The target was an archaeal DUF2769 domain-containing protein: MDAFEKLQSELNALSEEERRNEIASMKGECICPDCPTYTQCASENDERLYCFLGKSPECIQSEQGCICPDCPVADKAGLTNIYFCTAGSEKAMRQEK

The starting binder was a nanobody, numbered sequentially along its chain: AVQLQASGGGFVQPGGSLRLSCAASGFLFHIWAMGWFRQAPGKEREFVSYISRGGSSTYYADSVKGRFTISRDNSKNTVYLQMNSLRAEDTATYYCAHYSGAKDPTAAENYNYWGQGTQVTVSS

Co-folded model of the target and the binder:
């Protein structure tokens, strides 16, 4: 019902190719590489868009500040959490409640 | 596949008007900002106009301010460019494009999908 739930429904209705293209476009808006919590390890592995793709497997281990509230992806998707890189995707965090 | 189908170009006399349309498919149009660029033969592609995903914010190149109006209809997956008071220097191929950057909306490198364009020719 909220913006995030609507967007998830729309993404799920897309073909696999179209969904991949949407994810690629959202990576272009992603500001994670500019975040103080982002590491060289994450950069070398081209990690980003943790809000949709899930937490960093090993590259990010501590929280040094979060800029997700300023992110265009967070705004358009109606994200309500932060620190997706260490805590998991928005969807995963919502399911834990 | 992403498609941006521009139409509405043609031949027009100076002072005339044209309305360009760009029909989008293959992506979630309503969550993305869009822009119009143009390219005359032998020149670099230049920014014309930008519209935010909801339509509340618009930007125009100085050369077209007051003459061109960008709009969109998210229910039809279409962005428009109303061009009034056309001049010879407006002659170009006009391209619509999908904005996916977090930075300067006037920079072509921040647009990831491009239409094939529609020709606008302003000549007496």

All structures and effects on binding described here were predicted by computation, not measured.

The first variant had proline in place of Ala102, a binder CDR3 residue that rested against target Glu29. Relative to the starting binder, which served as the reference, predicted affinity was neither raised nor lowered. Proline reached target Ile31 as well as Glu29, but binder Ser100 lost its packing against target Ser25, perhaps cancelling the gain.

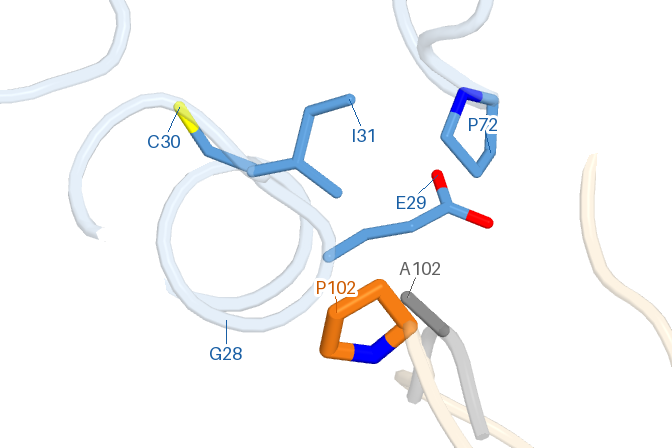
Proline (orange) in place of Ala102 (gray), with target Gly28, Glu29, Cys30, Ile31 and Pro72 in blue. Dashes in these pictures mark polar contacts in a single prediction; the text follows the consensus of the predictions, so the two can differ.

Binder Ser100, besides touching target Ser25, shared a backbone hydrogen bond with target Glu29. Glycine in place of Ser100 had essentially no effect on predicted binding. Glycine only grazed target Ser25, Gly28 and Glu29, so the serine's contacts seemed dispensable.

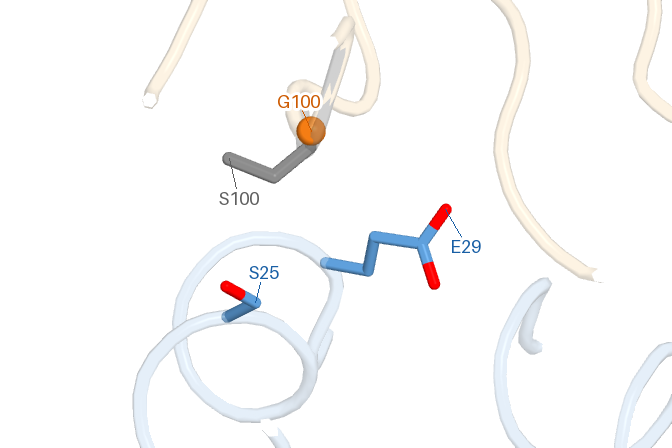
Glycine in place of Ser100, with target Ser25 and Glu29.

The next variant combined tyrosine in place of Trp32, in CDR1, with serine in place of Gly101, in CDR3. The tryptophan had hydrogen-bonded to target Glu22 and lain against Ser25, Met26 and Glu29, while the glycine had brushed target Gly28 and Glu29. The modelled complex was likely far looser than with the reference. No reliable pose emerged, and the two changes' effects could not be separated.

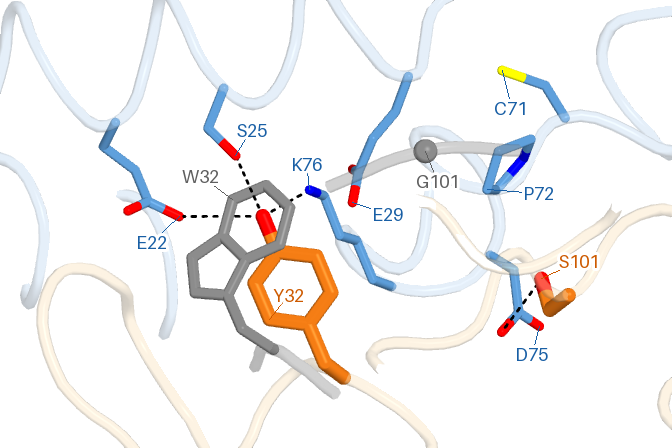
Tyrosine in place of Trp32 and serine in place of Gly101, with target residues including Glu22, Ser25 and Glu29.

Tyrosine in place of His30, in CDR1, came with tryptophan in place of Arg53, in CDR2. The histidine had hydrogen-bonded to target Glu10, and the arginine had formed a salt bridge with target Asp75 and leaned on Lys76. The pair was predicted to be strongly destabilizing for binding. The binder could not be placed with confidence; possibly one or both bulky rings suited these acidic partners poorly.

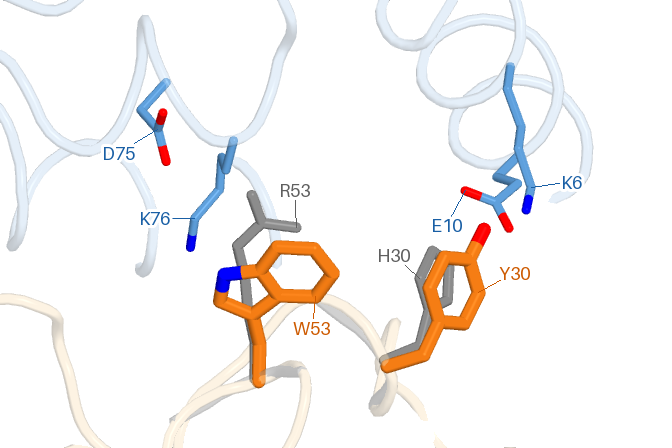
Tyrosine in place of His30 and tryptophan in place of Arg53, laid onto the reference pose, with target Lys6, Glu10, Asp75 and Lys76.

Serine in place of Trp32 removed the indole that lay along the target helix from Glu22 to Glu29. With the reference as the baseline, it greatly lowered predicted affinity. No dependable pose remained, probably because so small a side chain could not supply both broad packing and the bond to target Glu22.

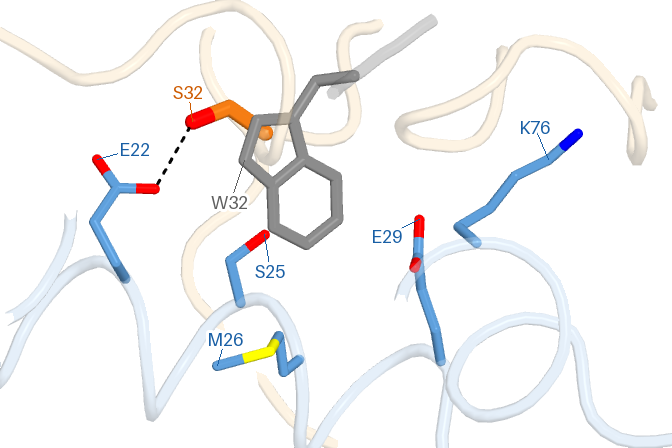
Serine in place of Trp32, with target Glu22, Ser25, Met26, Glu29 and Lys76.

Binder Lys103, in CDR3, had no consistent contact with the target. When tyrosine in place of Lys103 was introduced, predicted binding improved. The tyrosine packed against target Ile31 and hydrogen-bonded to Asp34, its ring and hydroxyl apparently matching a nonpolar patch beside a carboxylate. This variant became the reference.

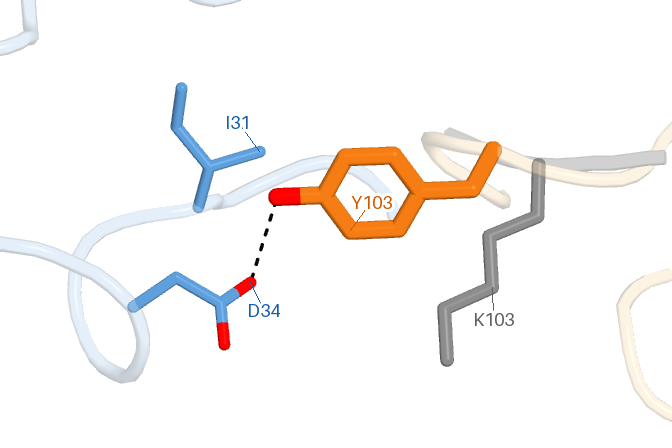
Tyrosine in place of Lys103, with target Ile31 and Asp34.

Glycine in place of Ser100 and proline in place of Ala102 were then combined, replacing residues that between them had touched target Ser25 and Glu29. Relative to the reference, predicted affinity was raised. Proline lay against target Glu29 and Ile31, while glycine made only glancing contact. Elsewhere, binder His30 gained packing against target Glu10, and binder Asn112 lost its hydrogen bond to target Ser25. Neither change had helped alone, so flexible glycine may have let rigid proline settle, although binder Tyr103 was now present too and could have contributed. Both changes joined the reference.

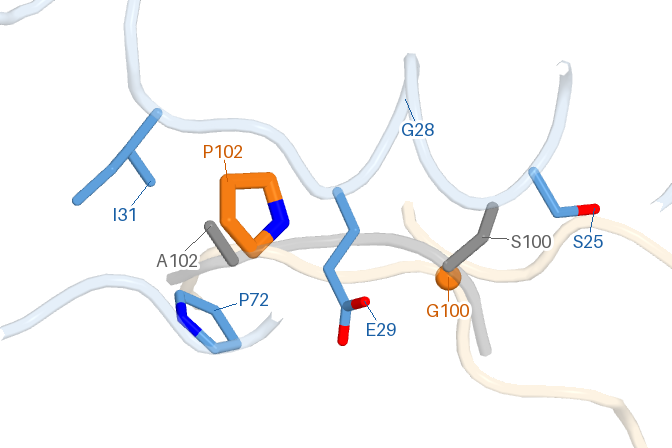
Glycine in place of Ser100 and proline in place of Ala102, with target Ser25, Gly28, Glu29, Ile31 and Pro72.

Another CDR3 variant had glutamine in place of His98, which had skimmed target Ser25, and histidine in place of Pro102, which had met target Glu29 and Ile31. Together they weakened predicted binding. Glutamine still only skimmed Ser25, while the new histidine bonded to the backbone of target Glu29 and touched Ile31 and Pro72. These contacts did not explain the loss, which could have come from either change.

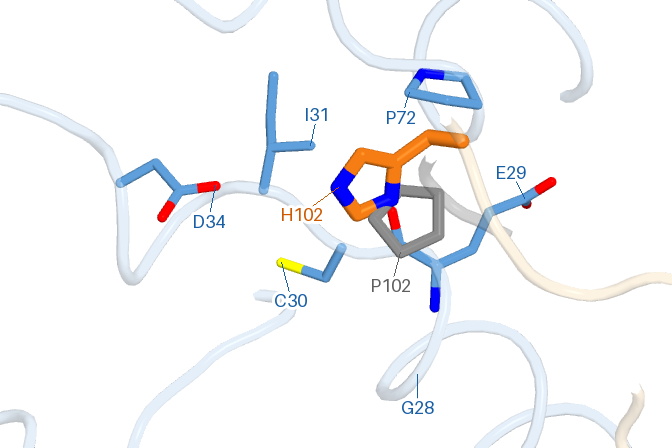
Histidine in place of Pro102, with target residues including Glu29, Ile31 and Pro72.

Histidine in place of Trp32 put a smaller ring where the indole had met target Glu22, Ser25, Met26 and Glu29. The complex was expected to be far looser than with the reference, and its arrangement was uncertain. A ring able to donate a hydrogen bond was apparently not enough without tryptophan's size and reach.

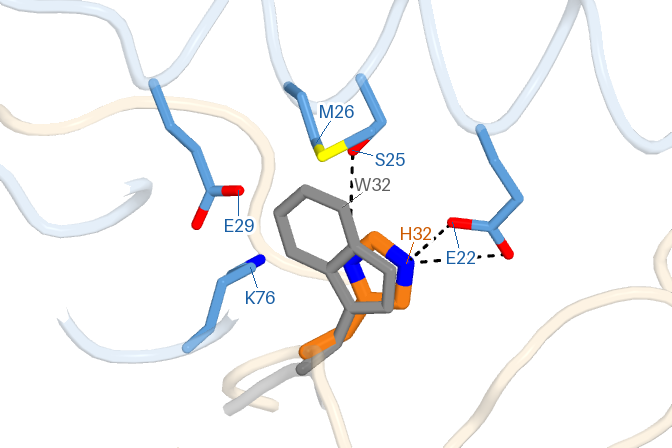
Histidine in place of Trp32, with target Glu22, Ser25, Met26, Glu29 and Lys76.

Leucine in place of the binder's Ile31, in CDR1, was paired with tyrosine in place of Arg53. Both old residues had packed against target Lys76, the isoleucine adding a backbone hydrogen bond to it and the arginine a salt bridge to target Asp75. The computed verdict was neutral for binding, and neither change was kept. Leucine retained the backbone bond but lost the packing, while tyrosine hydrogen-bonded to Asp75 and rested on Lys76. The salt bridge thus seemed replaceable, at least in this pairing.

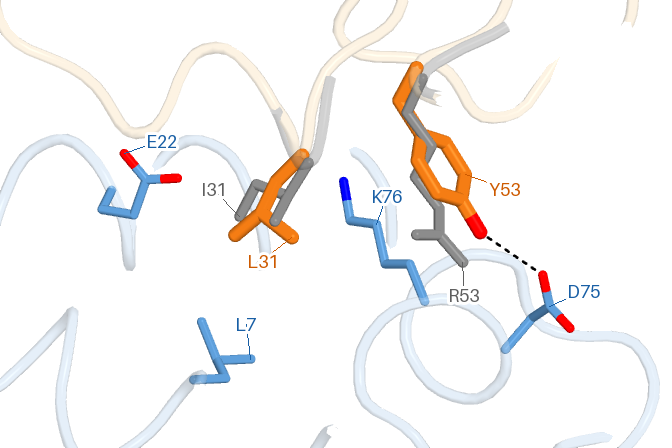
Leucine in place of binder Ile31 and tyrosine in place of Arg53, with target Leu7, Glu22, Asp75 and Lys76.

Lysine in place of His98 altered a residue with only faint contact to target Ser25. Against the reference baseline, it lowered predicted affinity. Yet both the lysine and binder Asn112 gained hydrogen bonds to Ser25, so the contacts did not account for the result. Histidine may have helped shape CDR3, which would also fit the earlier variant containing glutamine.

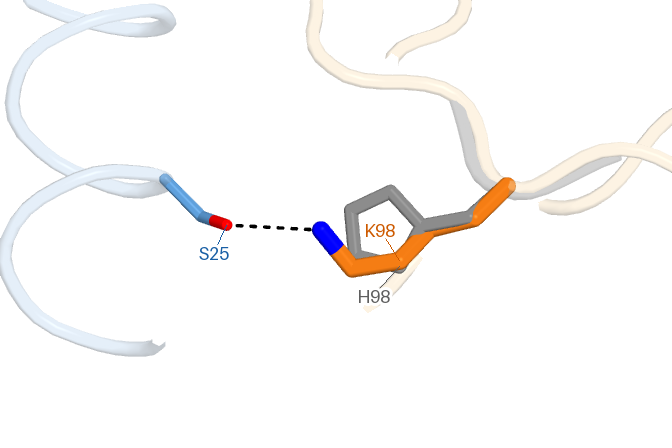
Lysine in place of His98, with target Ser25.

Binder Gly26, in CDR1, lay just within reach of target Glu18. When leucine in place of Gly26 was introduced, predicted binding was greatly weakened. No trustworthy pose was obtained; the loop may have needed a backbone shape that favors glycine, or lacked room for a side chain.

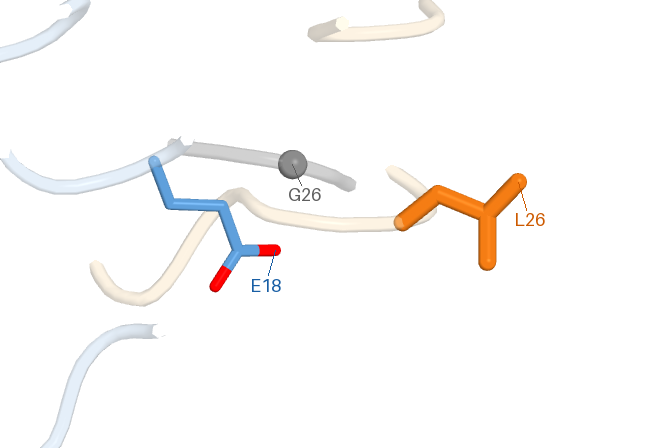
Leucine in place of Gly26, laid onto the reference pose, with target Glu18.

Leucine in place of Phe27, a CDR1 residue that scarcely met target Glu22, accompanied methionine in place of Pro102, which sat against target Glu29 and Ile31. Relative to the reference, predicted affinity was sharply lowered. The binder's placement was unresolved. Either loop might have lost structural support, but neither change was tested alone.

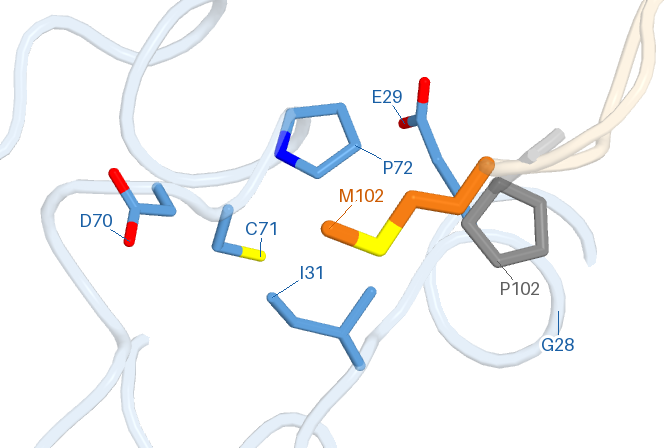
Methionine in place of Pro102, laid onto the reference pose, with target residues including Glu29, Ile31 and Pro72.

Binder Gly101 only brushed target Gly28. Methionine in place of Gly101 weakened predicted binding. It nevertheless packed against Gly28, and binder Gly100 gained a backbone hydrogen bond with target Glu29. Strain in the loop may have outweighed these additions.

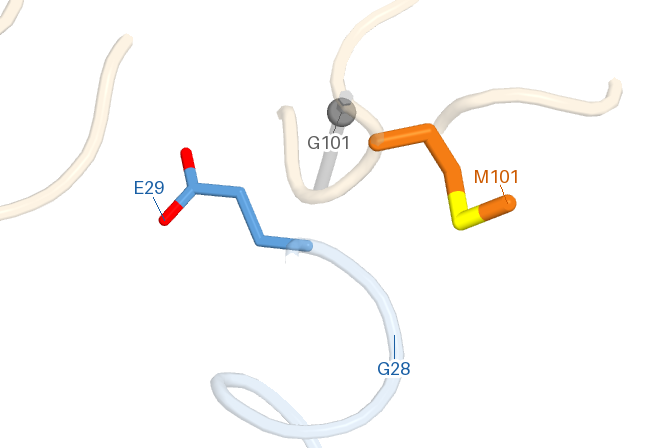
Methionine in place of Gly101, with target Gly28 and Glu29.

Arginine in place of Trp32 brought a positive charge where the indole had bonded to target Glu22 and covered Ser25, Met26 and Glu29. The modelled complex was likely far looser than with the reference, and no convincing pose emerged. Despite the acidic neighbors, charge appeared to be no substitute for a broad, rigid ring.

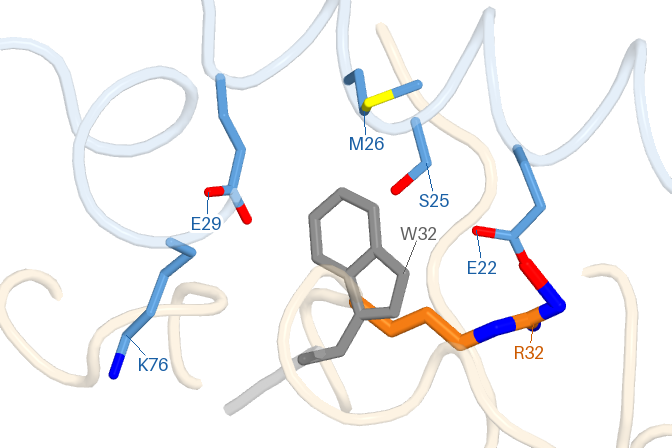
Arginine in place of Trp32, with target Glu22, Ser25, Met26, Glu29 and Lys76.

Aspartate in place of Gly54 altered a CDR2 position with no lasting target contact. The change was predicted to be stabilizing for binding, and it entered the reference. Aspartate made no steady contact either, leaving the gain unexplained, though an effect on loop shape or longer-range electrostatics was possible.

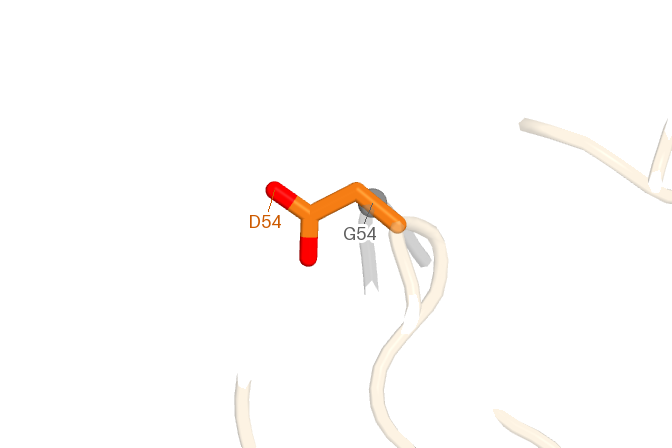
Aspartate in place of Gly54, with no target residue close enough to be drawn.

The best design overall carried Asp54, Gly100, Pro102 and Tyr103. It was predicted to bind far better than the starting nanobody, with moderate confidence in the modelled interface. Its sequence was: AVQLQASGGGFVQPGGSLRLSCAASGFLFHIWAMGWFRQAPGKEREFVSYISRDGSSTYYADSVKGRFTISRDNSKNTVYLQMNSLRAEDTATYYCAHYGGPYDPTAAENYNYWGQGTQVTVSS

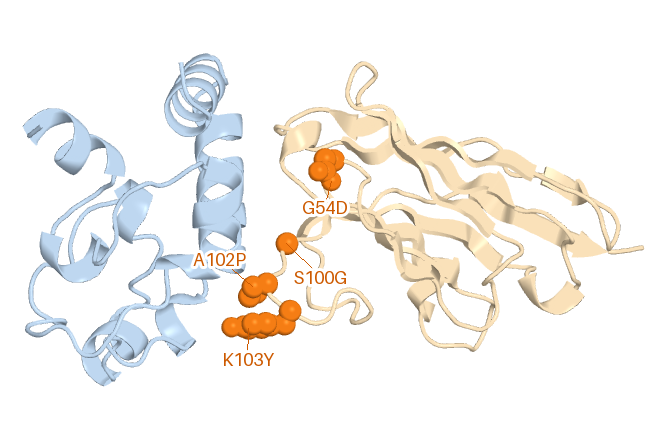
The whole final complex, with the target pale blue, the binder pale orange and side chains that differ from the start as orange spheres.

The predictions favored a binder anchored on the target's helices through CDR1. Binder Leu28 lay against target Glu10, Leu11, Leu14 and Glu22, binder His30 bonded to target Glu10, and binder Ile31 held target Lys76. Position 32 called for tryptophan, with its broad ring and hydrogen bond to target Glu22. In CDR2, the predictions favored aspartate at 54 and accepted a side chain at 53 that could bond to target Asp75 while resting on Lys76: arginine, or tyrosine when paired with binder Leu31. In CDR3, they favored tyrosine at 103 against target Ile31 and Asp34, together with glycine at 100 and proline at 102. They disfavored replacing binder Trp32, putting bulky side chains in place of binder Gly26 or Gly101, and putting lysine at 98. Added contacts alone were no assurance of tighter predicted binding.